# Side-chain chemistry of a minibinder against an Hpt domain

The helical face of this Hpt domain-containing protein from Deferribacterales poses a mixed chemical problem. Leucine and tyrosine offer nonpolar surface, glycines leave the backbone exposed, and nearby charged side chains need partners if they are to be shielded from water. An 88-residue minibinder meets this face with a β-sheet and its loops.

Target sequence: METVFIKVDKALLPYAQGYIEHVRKVCSDIVFLASNGGFEDIALLAHRMKGEGGAYGLDEVSAAGREIMNLTEAGDTEGLKSRALSLSLYLDRVKVI

Starting binder: MVIIINMKIKTLEELLEVSKEISEELLPEYFEGLSLDDVKFDAYSHDINGAKIKIVDVFLKDDDDDDDVLFVIIGPEDELLVFINENN

In silico complex, binder last:
């Protein structure tokens, strides 16, 4: 798997790794919530990711947030789990520079 | 686009208040025709490794299912970072 290098604004650089770890936890939470019918909670988490990702140069986080919001509206439980897993795997490849 | 404002913010409530002031000034500059009456605020924090990162999202009212975030205002310990989402 290839490393993804993400250039982060100098002002946000000290917080970027912590944010990535936070998004990993959000991915895990989404998998759990999807299995337990917590769609309103998923929508809030996804909306926040959609907004936040661009600030850290993590356009994939913003894209995932948008896609997860759509999957939540559709009630697509398996799609939600799959998208959350794919985002988590993407984050494993990220190196902040 | 990121704007840095030198200001110490200790609480989420302080960040929310300042975010309203910032938004009032920046909305007409970056988003024509918008004012505070057109937006909602979502204030929250992440507790990551004992550090609290305070965040305020500023987004359009009455866009129930696909809200576009206009600003993300991030208040770490001693500065404000305003991310302006011009091309959502």
């Amino acid at each position: 798997m290839e490393t993804v290098f993400i250039k982060v604004d100098k002002a946000l650089l000290p917080y970027a790794q912590g944010y990535i770890e936070h998004v990993r936890k959000v991915c895990s939470d989404i998998v759990f919530l999807a299995s337990n019918g917590g769609f309103e909670d998923i929508a809030l988490l996804a909306h926040r990711m959609k907004g936040e990702g661009g600030a850290y140069g993590l356009d994939e986080v913003s894209a995932a947030g948008r896609e997860i919001m759509n999957l939540t509206e559709a009630g697509d439980t398996e799609g939600l789990k799959s998208r959350a897993l794919s985002l988590s795997l993407y984050l494993d490849r990220v190196k902040v520079i | 686009m990121v704007i840095i404002i030198n200001m110490k913010i200790k609480t989420l409530e302080e960040l929310l208040e300042v975010s309203k002031e910032i938004s009032e000034e920046l909305l007409p500059e970056y988003f024509e025709g918008l004012s505070l009456d057109d937006v909602k605020f979502d204030a929250y924090s992440h507790d990551i490794n004992g550090a609290k990162i305070k965040i305020v999202d500023v987004f359009l009212k009455d866009d129930d299912d696909d809200d576009d975030v206009l600003f993300v205002i991030i208040g770490p310990e001693d500065e404000l970072l305003v991310f302006i989402n011009e091309n959502n």

All structures here, and all effects on binding, are computed rather than measured. Each mutant is built from and compared with the reference, the best design so far. Edited positions always belong to the binder.

## Ile48→Gln and Ile55→Arg

Ile48 rests against target Gly18 and Tyr19, while Ile55 grazes target Glu52. With both edits present, the binder's grip is predicted to hold. The pose shifts: Gln48 keeps only Gly18, while Arg55 takes over Tyr19 and forms a salt bridge with Glu52. Binder Asp57 also approaches that glutamate, so repulsion may offset the gain.

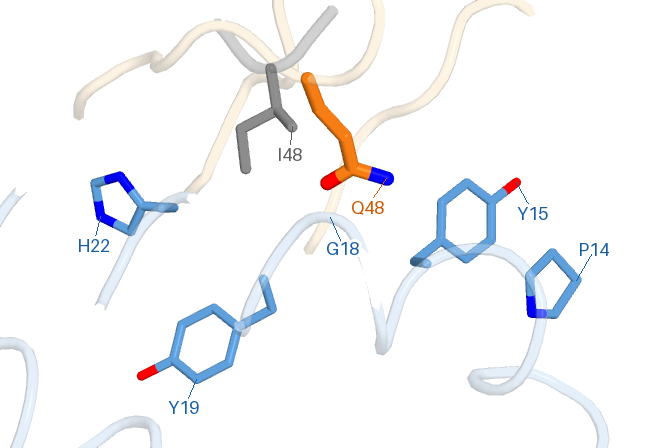
Ile48→Gln, with the old side chain gray, the new one orange, and target residues including Gly18 and Tyr19 blue. Here and below, any dashes link polar atoms that lie close in one sampled model; the text follows the consensus of the predictions, so the two can differ.

## Asp65→Asn and Phe83→Tyr

Asp65 has no steady partner, and Phe83 lies on target Ala55. This mutant is expected to bind about as well as the reference. Asn65 stays free, and Tyr83 covers target Gly54 and Ala55, suggesting that either ring serves.

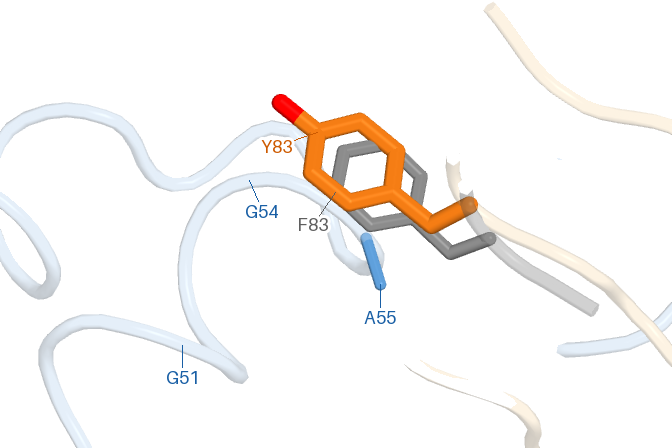
Phe83→Tyr beside target Gly51, Gly54 and Ala55.

## Val2→Asn and Glu79→Leu

Val2 and Glu79 brush target Asp9 and Ala11, respectively. As modelled, the edits appear to leave binding unaffected. Asn2 hydrogen-bonds to Asp9, and Leu79 replaces binder Leu81 against Ala11, which may amount to trading contacts.

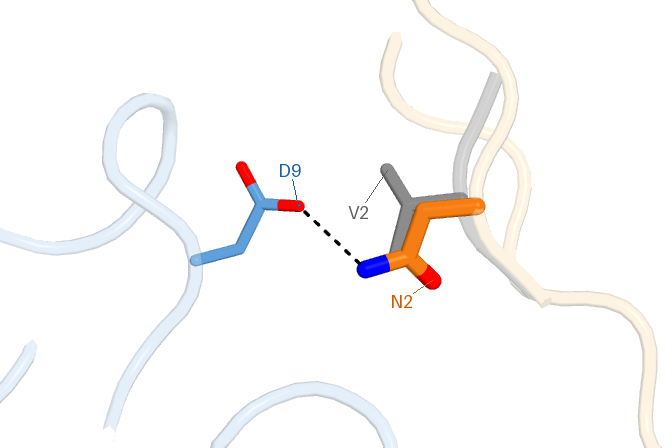
Val2→Asn beside target Asp9.

## Asp66→Glu and Glu77→Phe

Both positions lie in loops, Asp66 skimming target Lys50 and Met69, and Glu77 target Tyr15. With these edits, the predicted hold loosens. Glu66 only grazes Met69, and Phe77 only Tyr15, so the contacts do not explain the loss.

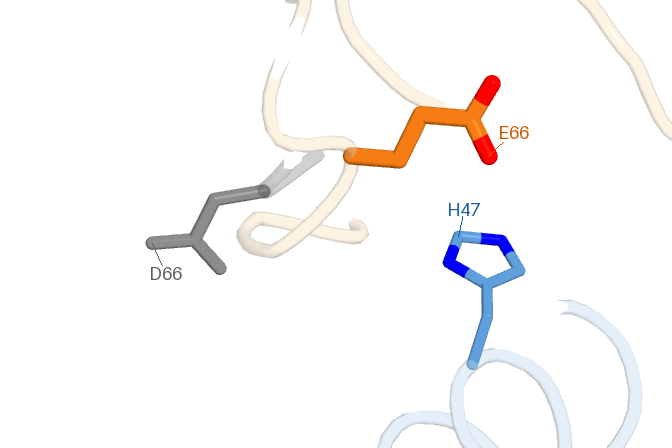
Asp66→Glu near target His47, with the old binder laid onto the new pose.

## Pro76→Ser and Leu81→Pro

Pro76, in strand 4, meets target Tyr15, and Leu81, in strand 5, covers target Ala11 and Leu12. This mutant is expected to bind far worse, and no reliable pose emerges. Proline lacks a backbone NH and may disrupt strand 5, although serine also gives up nonpolar surface.

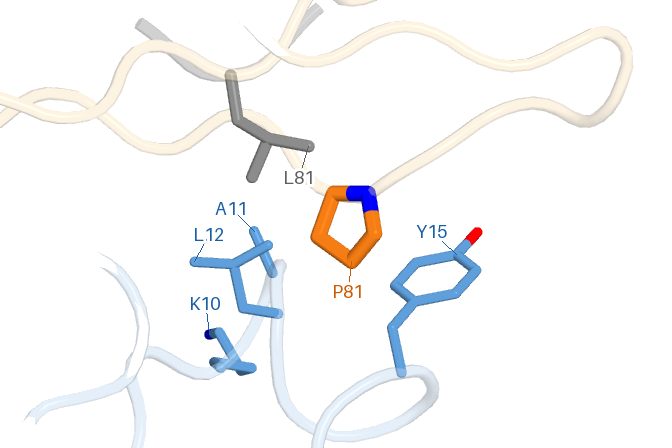
Leu81→Pro near target Ala11 and Leu12, with the mutant laid onto the earlier design's pose.

## Asp42→Leu and Phe59→Val

Asp42, in strand 2, forms a salt bridge with target Arg48, and Phe59, in strand 3, leans on target His47. In the model, the edits appear to impair binding severely, leaving the pose uncertain. Leucine cannot pair with a charge and valine lacks the ring's reach; either could be responsible.

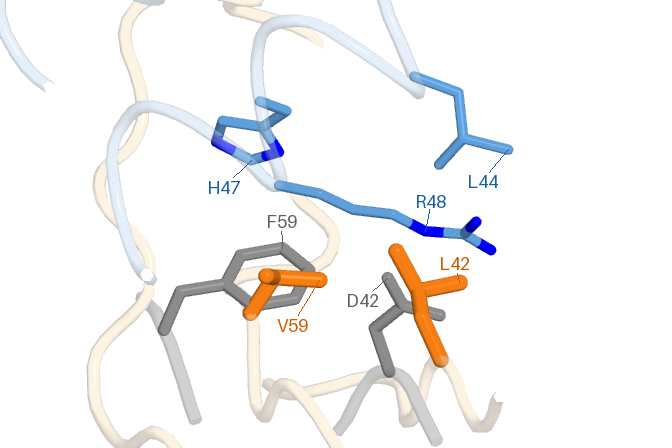
Asp42→Leu and Phe59→Val near target Leu44, His47 and Arg48.

## Asp67→Glu and Val72→Phe

Asp67 makes a backbone hydrogen bond with target Lys50, and Val72, in strand 4, sits on target Gly51. With both replaced, the computed grip holds. In a shifted pose, Glu67 takes over the Lys50 salt bridge from binder Asp68, and Phe72 finds no steady partner. New packing on target Leu12 and Tyr15 may compensate.

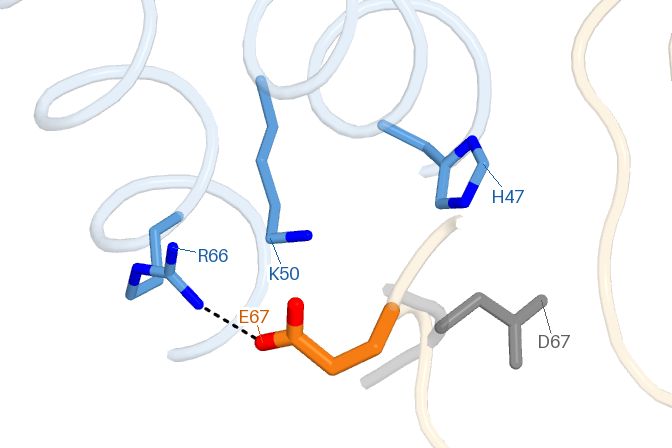
Asp67→Glu near target His47, Lys50 and Arg66.

## Tyr44→Gln and Ile74→Leu

Tyr44, in strand 2, lies across target Arg48 and Glu52 and hydrogen-bonds to the latter; Ile74 contacts target Leu12. This mutant is predicted to bind worse. The pose shifts, Gln44 keeps the hydrogen bond but no longer packs against Glu52, and Leu74 scarcely reaches Leu12. Poorer packing at either position is a plausible cause.

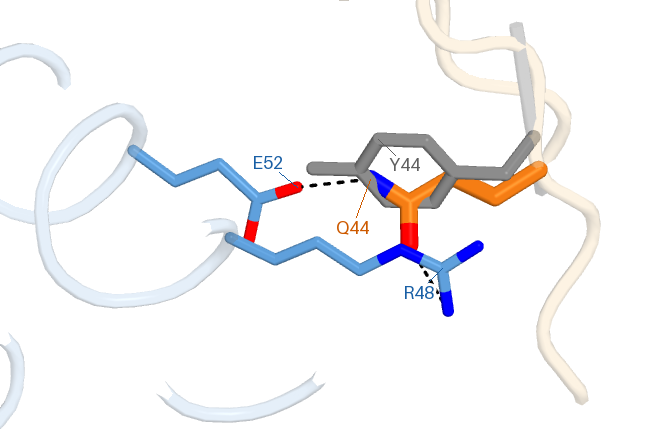
Tyr44→Gln beside target Arg48 and Glu52.

## Asp68→Glu and Pro76→Leu

Asp68 pairs with target Lys50, and Pro76 touches target Tyr15. Modelling these edits leaves binding about the same. Glu68 loses the salt bridge and Leu76 retains Tyr15, so the bridge may be dispensable, or leucine may mask its loss.

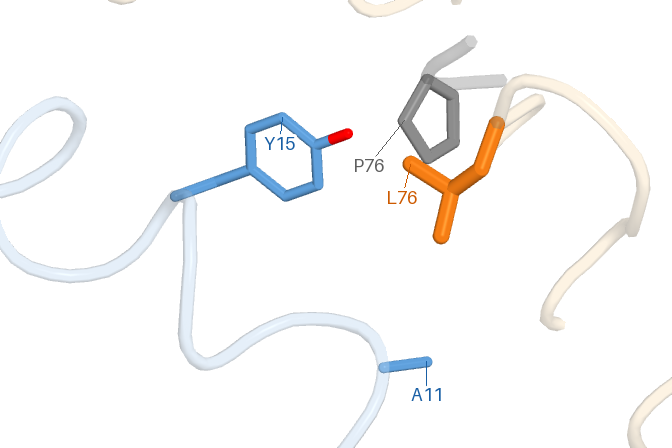
Pro76→Leu beside target Ala11 and Tyr15.

## Lys40→Glu and Pro76→Ile

Lys40 makes no steady target contact, while Pro76 rests on target Tyr15. With both edits present, the predicted hold tightens, and this mutant becomes the reference. Ile76 spans target Leu12 and Tyr15, and binder Asn49 and Ile55 gain contacts. Isoleucine's branched shape suits a strand and reaches Leu12 where leucine does not, though Glu40, still without a partner, could contribute through charge.

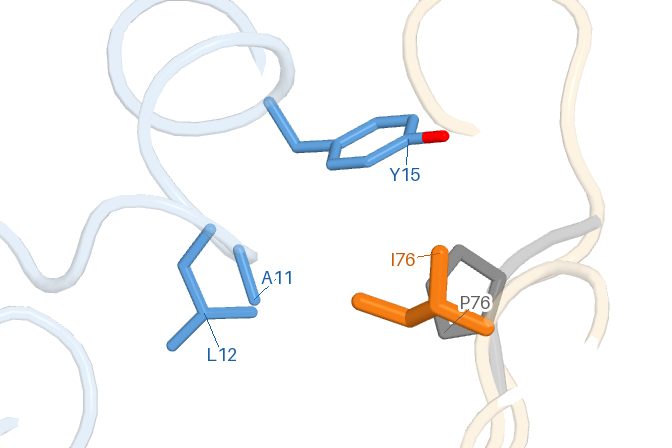
Pro76→Ile beside target Ala11, Leu12 and Tyr15.

## Tyr44→Leu and Ala51→Leu

Tyr44 engages target Arg48 and Glu52, and Ala51 abuts target Tyr15. This mutant is expected to bind far worse and has no dependable pose. Leu44 cannot supply the hydrogen bond, and Leu51 may crowd Tyr15; the effects cannot be separated.

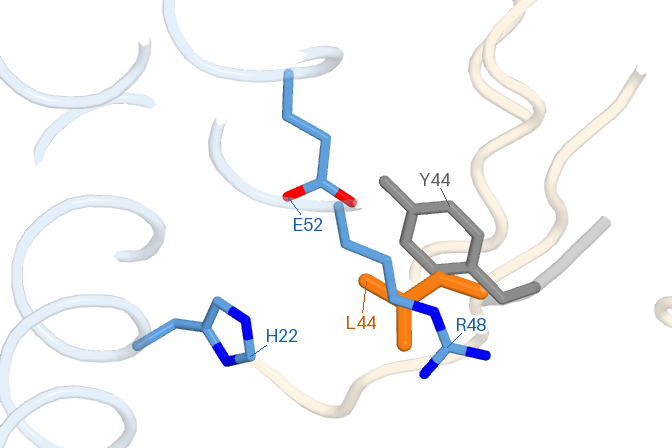
Tyr44→Leu near target His22, Arg48 and Glu52.

## Asp42→Glu and Phe83→Trp

Asp42 pairs with target Arg48, and Phe83 now touches target Leu12 and Ala55. As modelled, the edits appear to impair binding. Glu42 keeps the salt bridge, while Trp83 keeps Ala55, loses Leu12 and hydrogen-bonds to the backbone of target Gly54. Binder Leu81 loses target Ala11, suggesting that added bulk disturbs the fit.

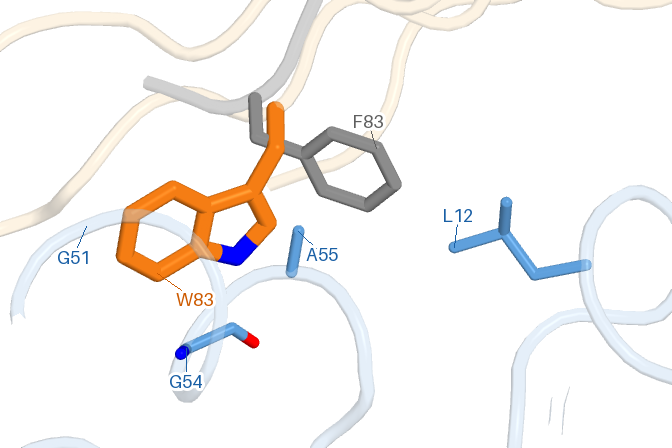
Phe83→Trp near target Leu12, Gly54 and Ala55.

## His46→Asn and Gly75→Ser

His46, in strand 2, lies against target His22 and hydrogen-bonds to target Glu52; Gly75 has no steady partner. With these edits, the computed grip tightens, and both are carried forward. Asn46 hydrogen-bonds to both His22 and Glu52, probably because its amide can donate and accept at once. Ser75 remains off the interface but may steady strand 4.

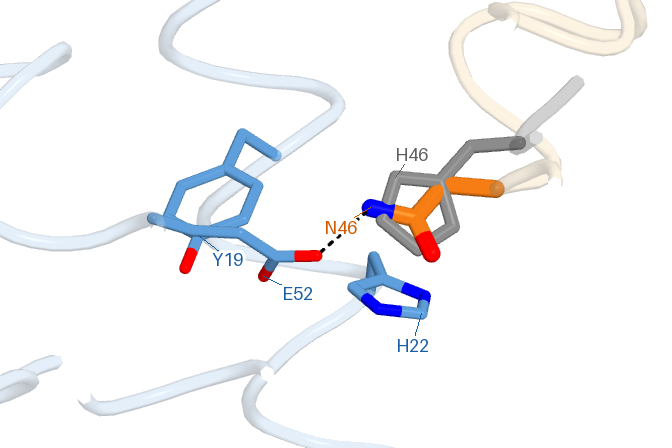
His46→Asn beside target Tyr19, His22 and Glu52.

## Asn46→Lys and Val69→Asp

Asn46 links target His22 and Glu52, and loop residue Val69 covers target Gly51. This mutant is predicted to bind far worse. Lys46 keeps His22 and forms a salt bridge with Glu52, but Asp69 only skims Gly51, and binder Asp65 nears target Glu73. Lost packing and extra charge in an already acidic loop may outweigh the bridge.

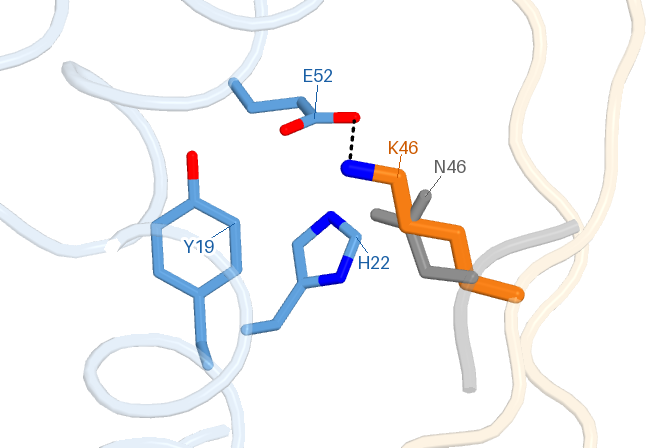
Asn46→Lys beside target Tyr19, His22 and Glu52.

## Val69→Leu and Phe83→Tyr

Val69 sits on target Gly51, and Phe83 currently on target Gly54 and Ala55. In the model, the pair appears to weaken binding. Those contacts persist, but binder Ile48 loses target Tyr19 and binder Asp57 its hydrogen bond to target His47. Since Tyr83 is tolerated in an earlier mutant, suspicion falls tentatively on the larger Leu69.

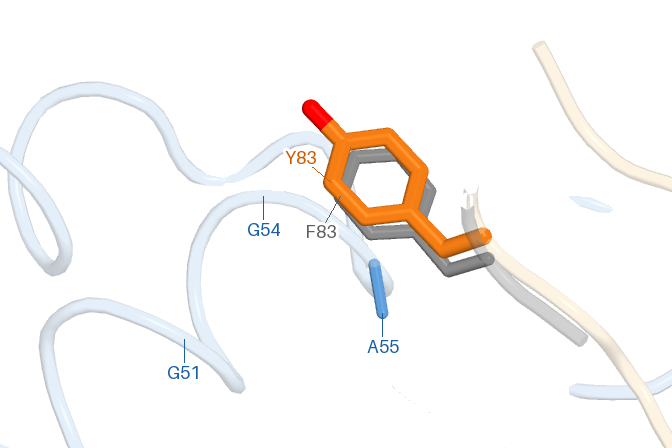
Phe83→Tyr near target Gly51, Gly54 and Ala55.

## Asn49→Asp and Asp57→Asn

Asn49 hydrogen-bonds to the backbone of target Pro14, and Asp57 to target His47. With both edits present, the predicted hold tightens, giving a new reference. Both hydrogen bonds vanish, but binder Asp68 now bonds to His47 and binder Ile55 settles against target Glu52. Neutralizing position 57 may ease repulsion from Glu52, although neither edit is tested alone.

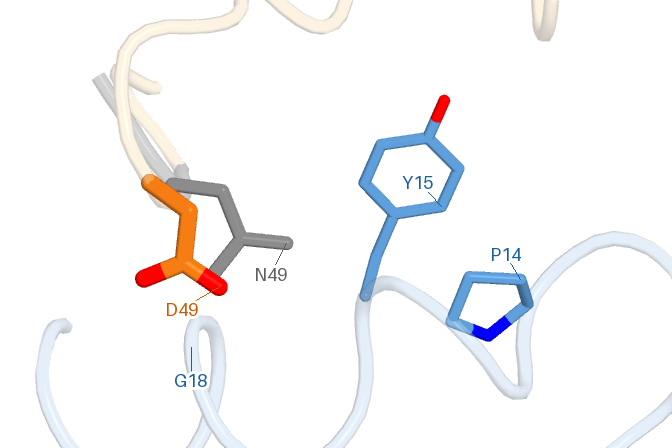
Asn49→Asp beside target Pro14, Tyr15 and Gly18.

## Ile5→Lys and Val72→Ser

Ile5, in strand 1, makes no steady target contact, and Val72 covers target Gly51. This mutant is expected to bind worse. Ser72 hydrogen-bonds to the Gly51 backbone, perhaps a poor exchange for nonpolar cover. Lys5 finds no partner and might unsettle the fold.

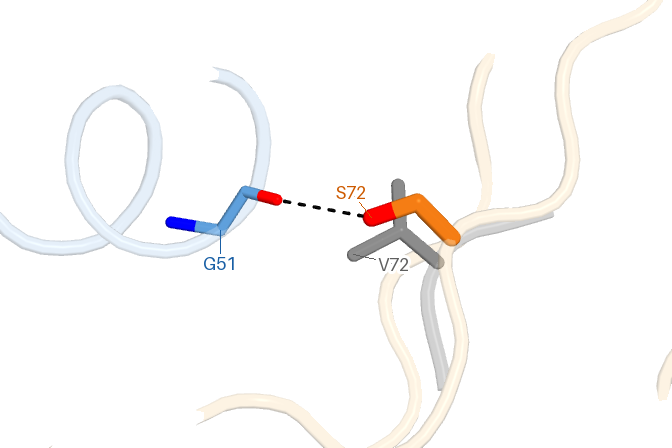
Val72→Ser beside target Gly51.

## Ser19→Ala and Val72→Ser

Ser19, in the binder's helix, lies off the interface, while Val72 rests on target Gly51. As modelled, the edits appear to impair binding severely. Ser72 again bonds to the backbone, but binder Asn46 loses its bond to target His22, and binder Asp68 trades target His47 and Lys50 for Arg66. The repeated loss implicates Ser72, though its differing size suggests that the accompanying edits matter.

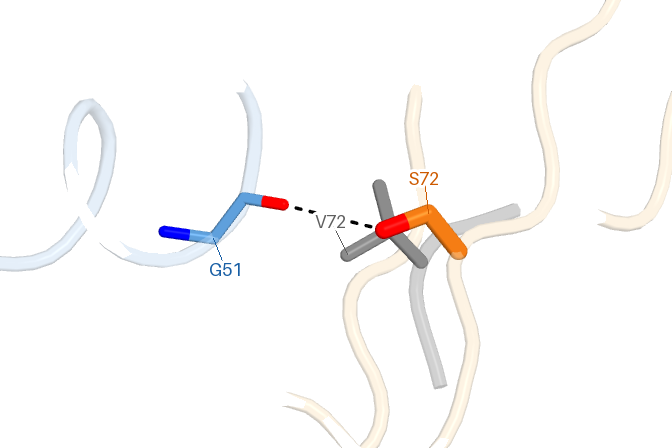
Val72→Ser next to target Gly51.

## Asp62→Ser and Ile73→Phe

Neither Asp62, in a loop, nor Ile73, in strand 4, steadily contacts the target. With both replaced, the computed grip loosens. The new residues also stay off the interface, yet binder Asn46 loses its hydrogen bond to target His22, suggesting an indirect effect.

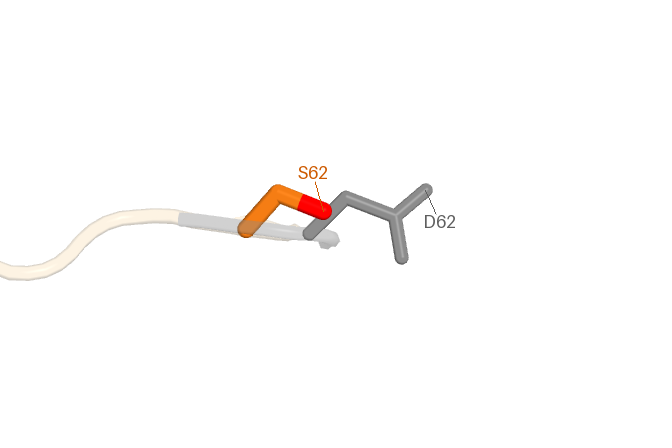
Asp62→Ser, with no target residue close enough to draw.

## The design with Lys40→Glu, His46→Asn, Asn49→Asp, Asp57→Asn, Gly75→Ser and Pro76→Ile

The best design carries these six edits. It has a confidently modelled interface and is predicted to bind far better than the start.

Final sequence: MVIIINMKIKTLEELLEVSKEISEELLPEYFEGLSLDDVEFDAYSNDIDGAKIKIVNVFLKDDDDDDDVLFVIISIEDELLVFINENN

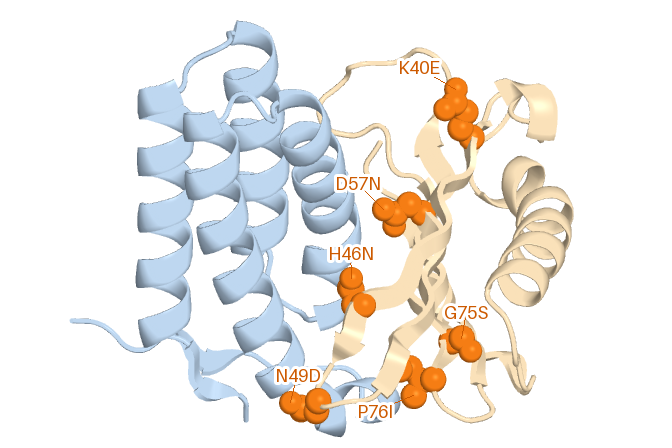
The final complex, with the target pale blue, the binder pale orange, and side chains that differ from the start as orange spheres.

The predictions favor a sheet that matches each part of the site chemically. Nonpolar binder residues Ile48, Ile53, Ile74, Ile76, Leu81 and Phe83 cover the region around target Leu12 and Tyr15, while compact valines at binder positions 69 and 72 suit target Gly51. For the polar region, they favor a binder with Asp42 opposite target Arg48, Tyr44 across target Arg48 and Glu52, Asn46 between target His22 and Glu52, Phe59 against target His47, and probably a neutral residue at 57.

Because the edits come in pairs, the cautions are provisional. The predictions disfavor proline at binder position 81, loss of the ring at 44 or 59, removal of the acid at 42, and polar replacements for the two valines. A new hydrogen bond or salt bridge does not reliably repay the packing given up to make it.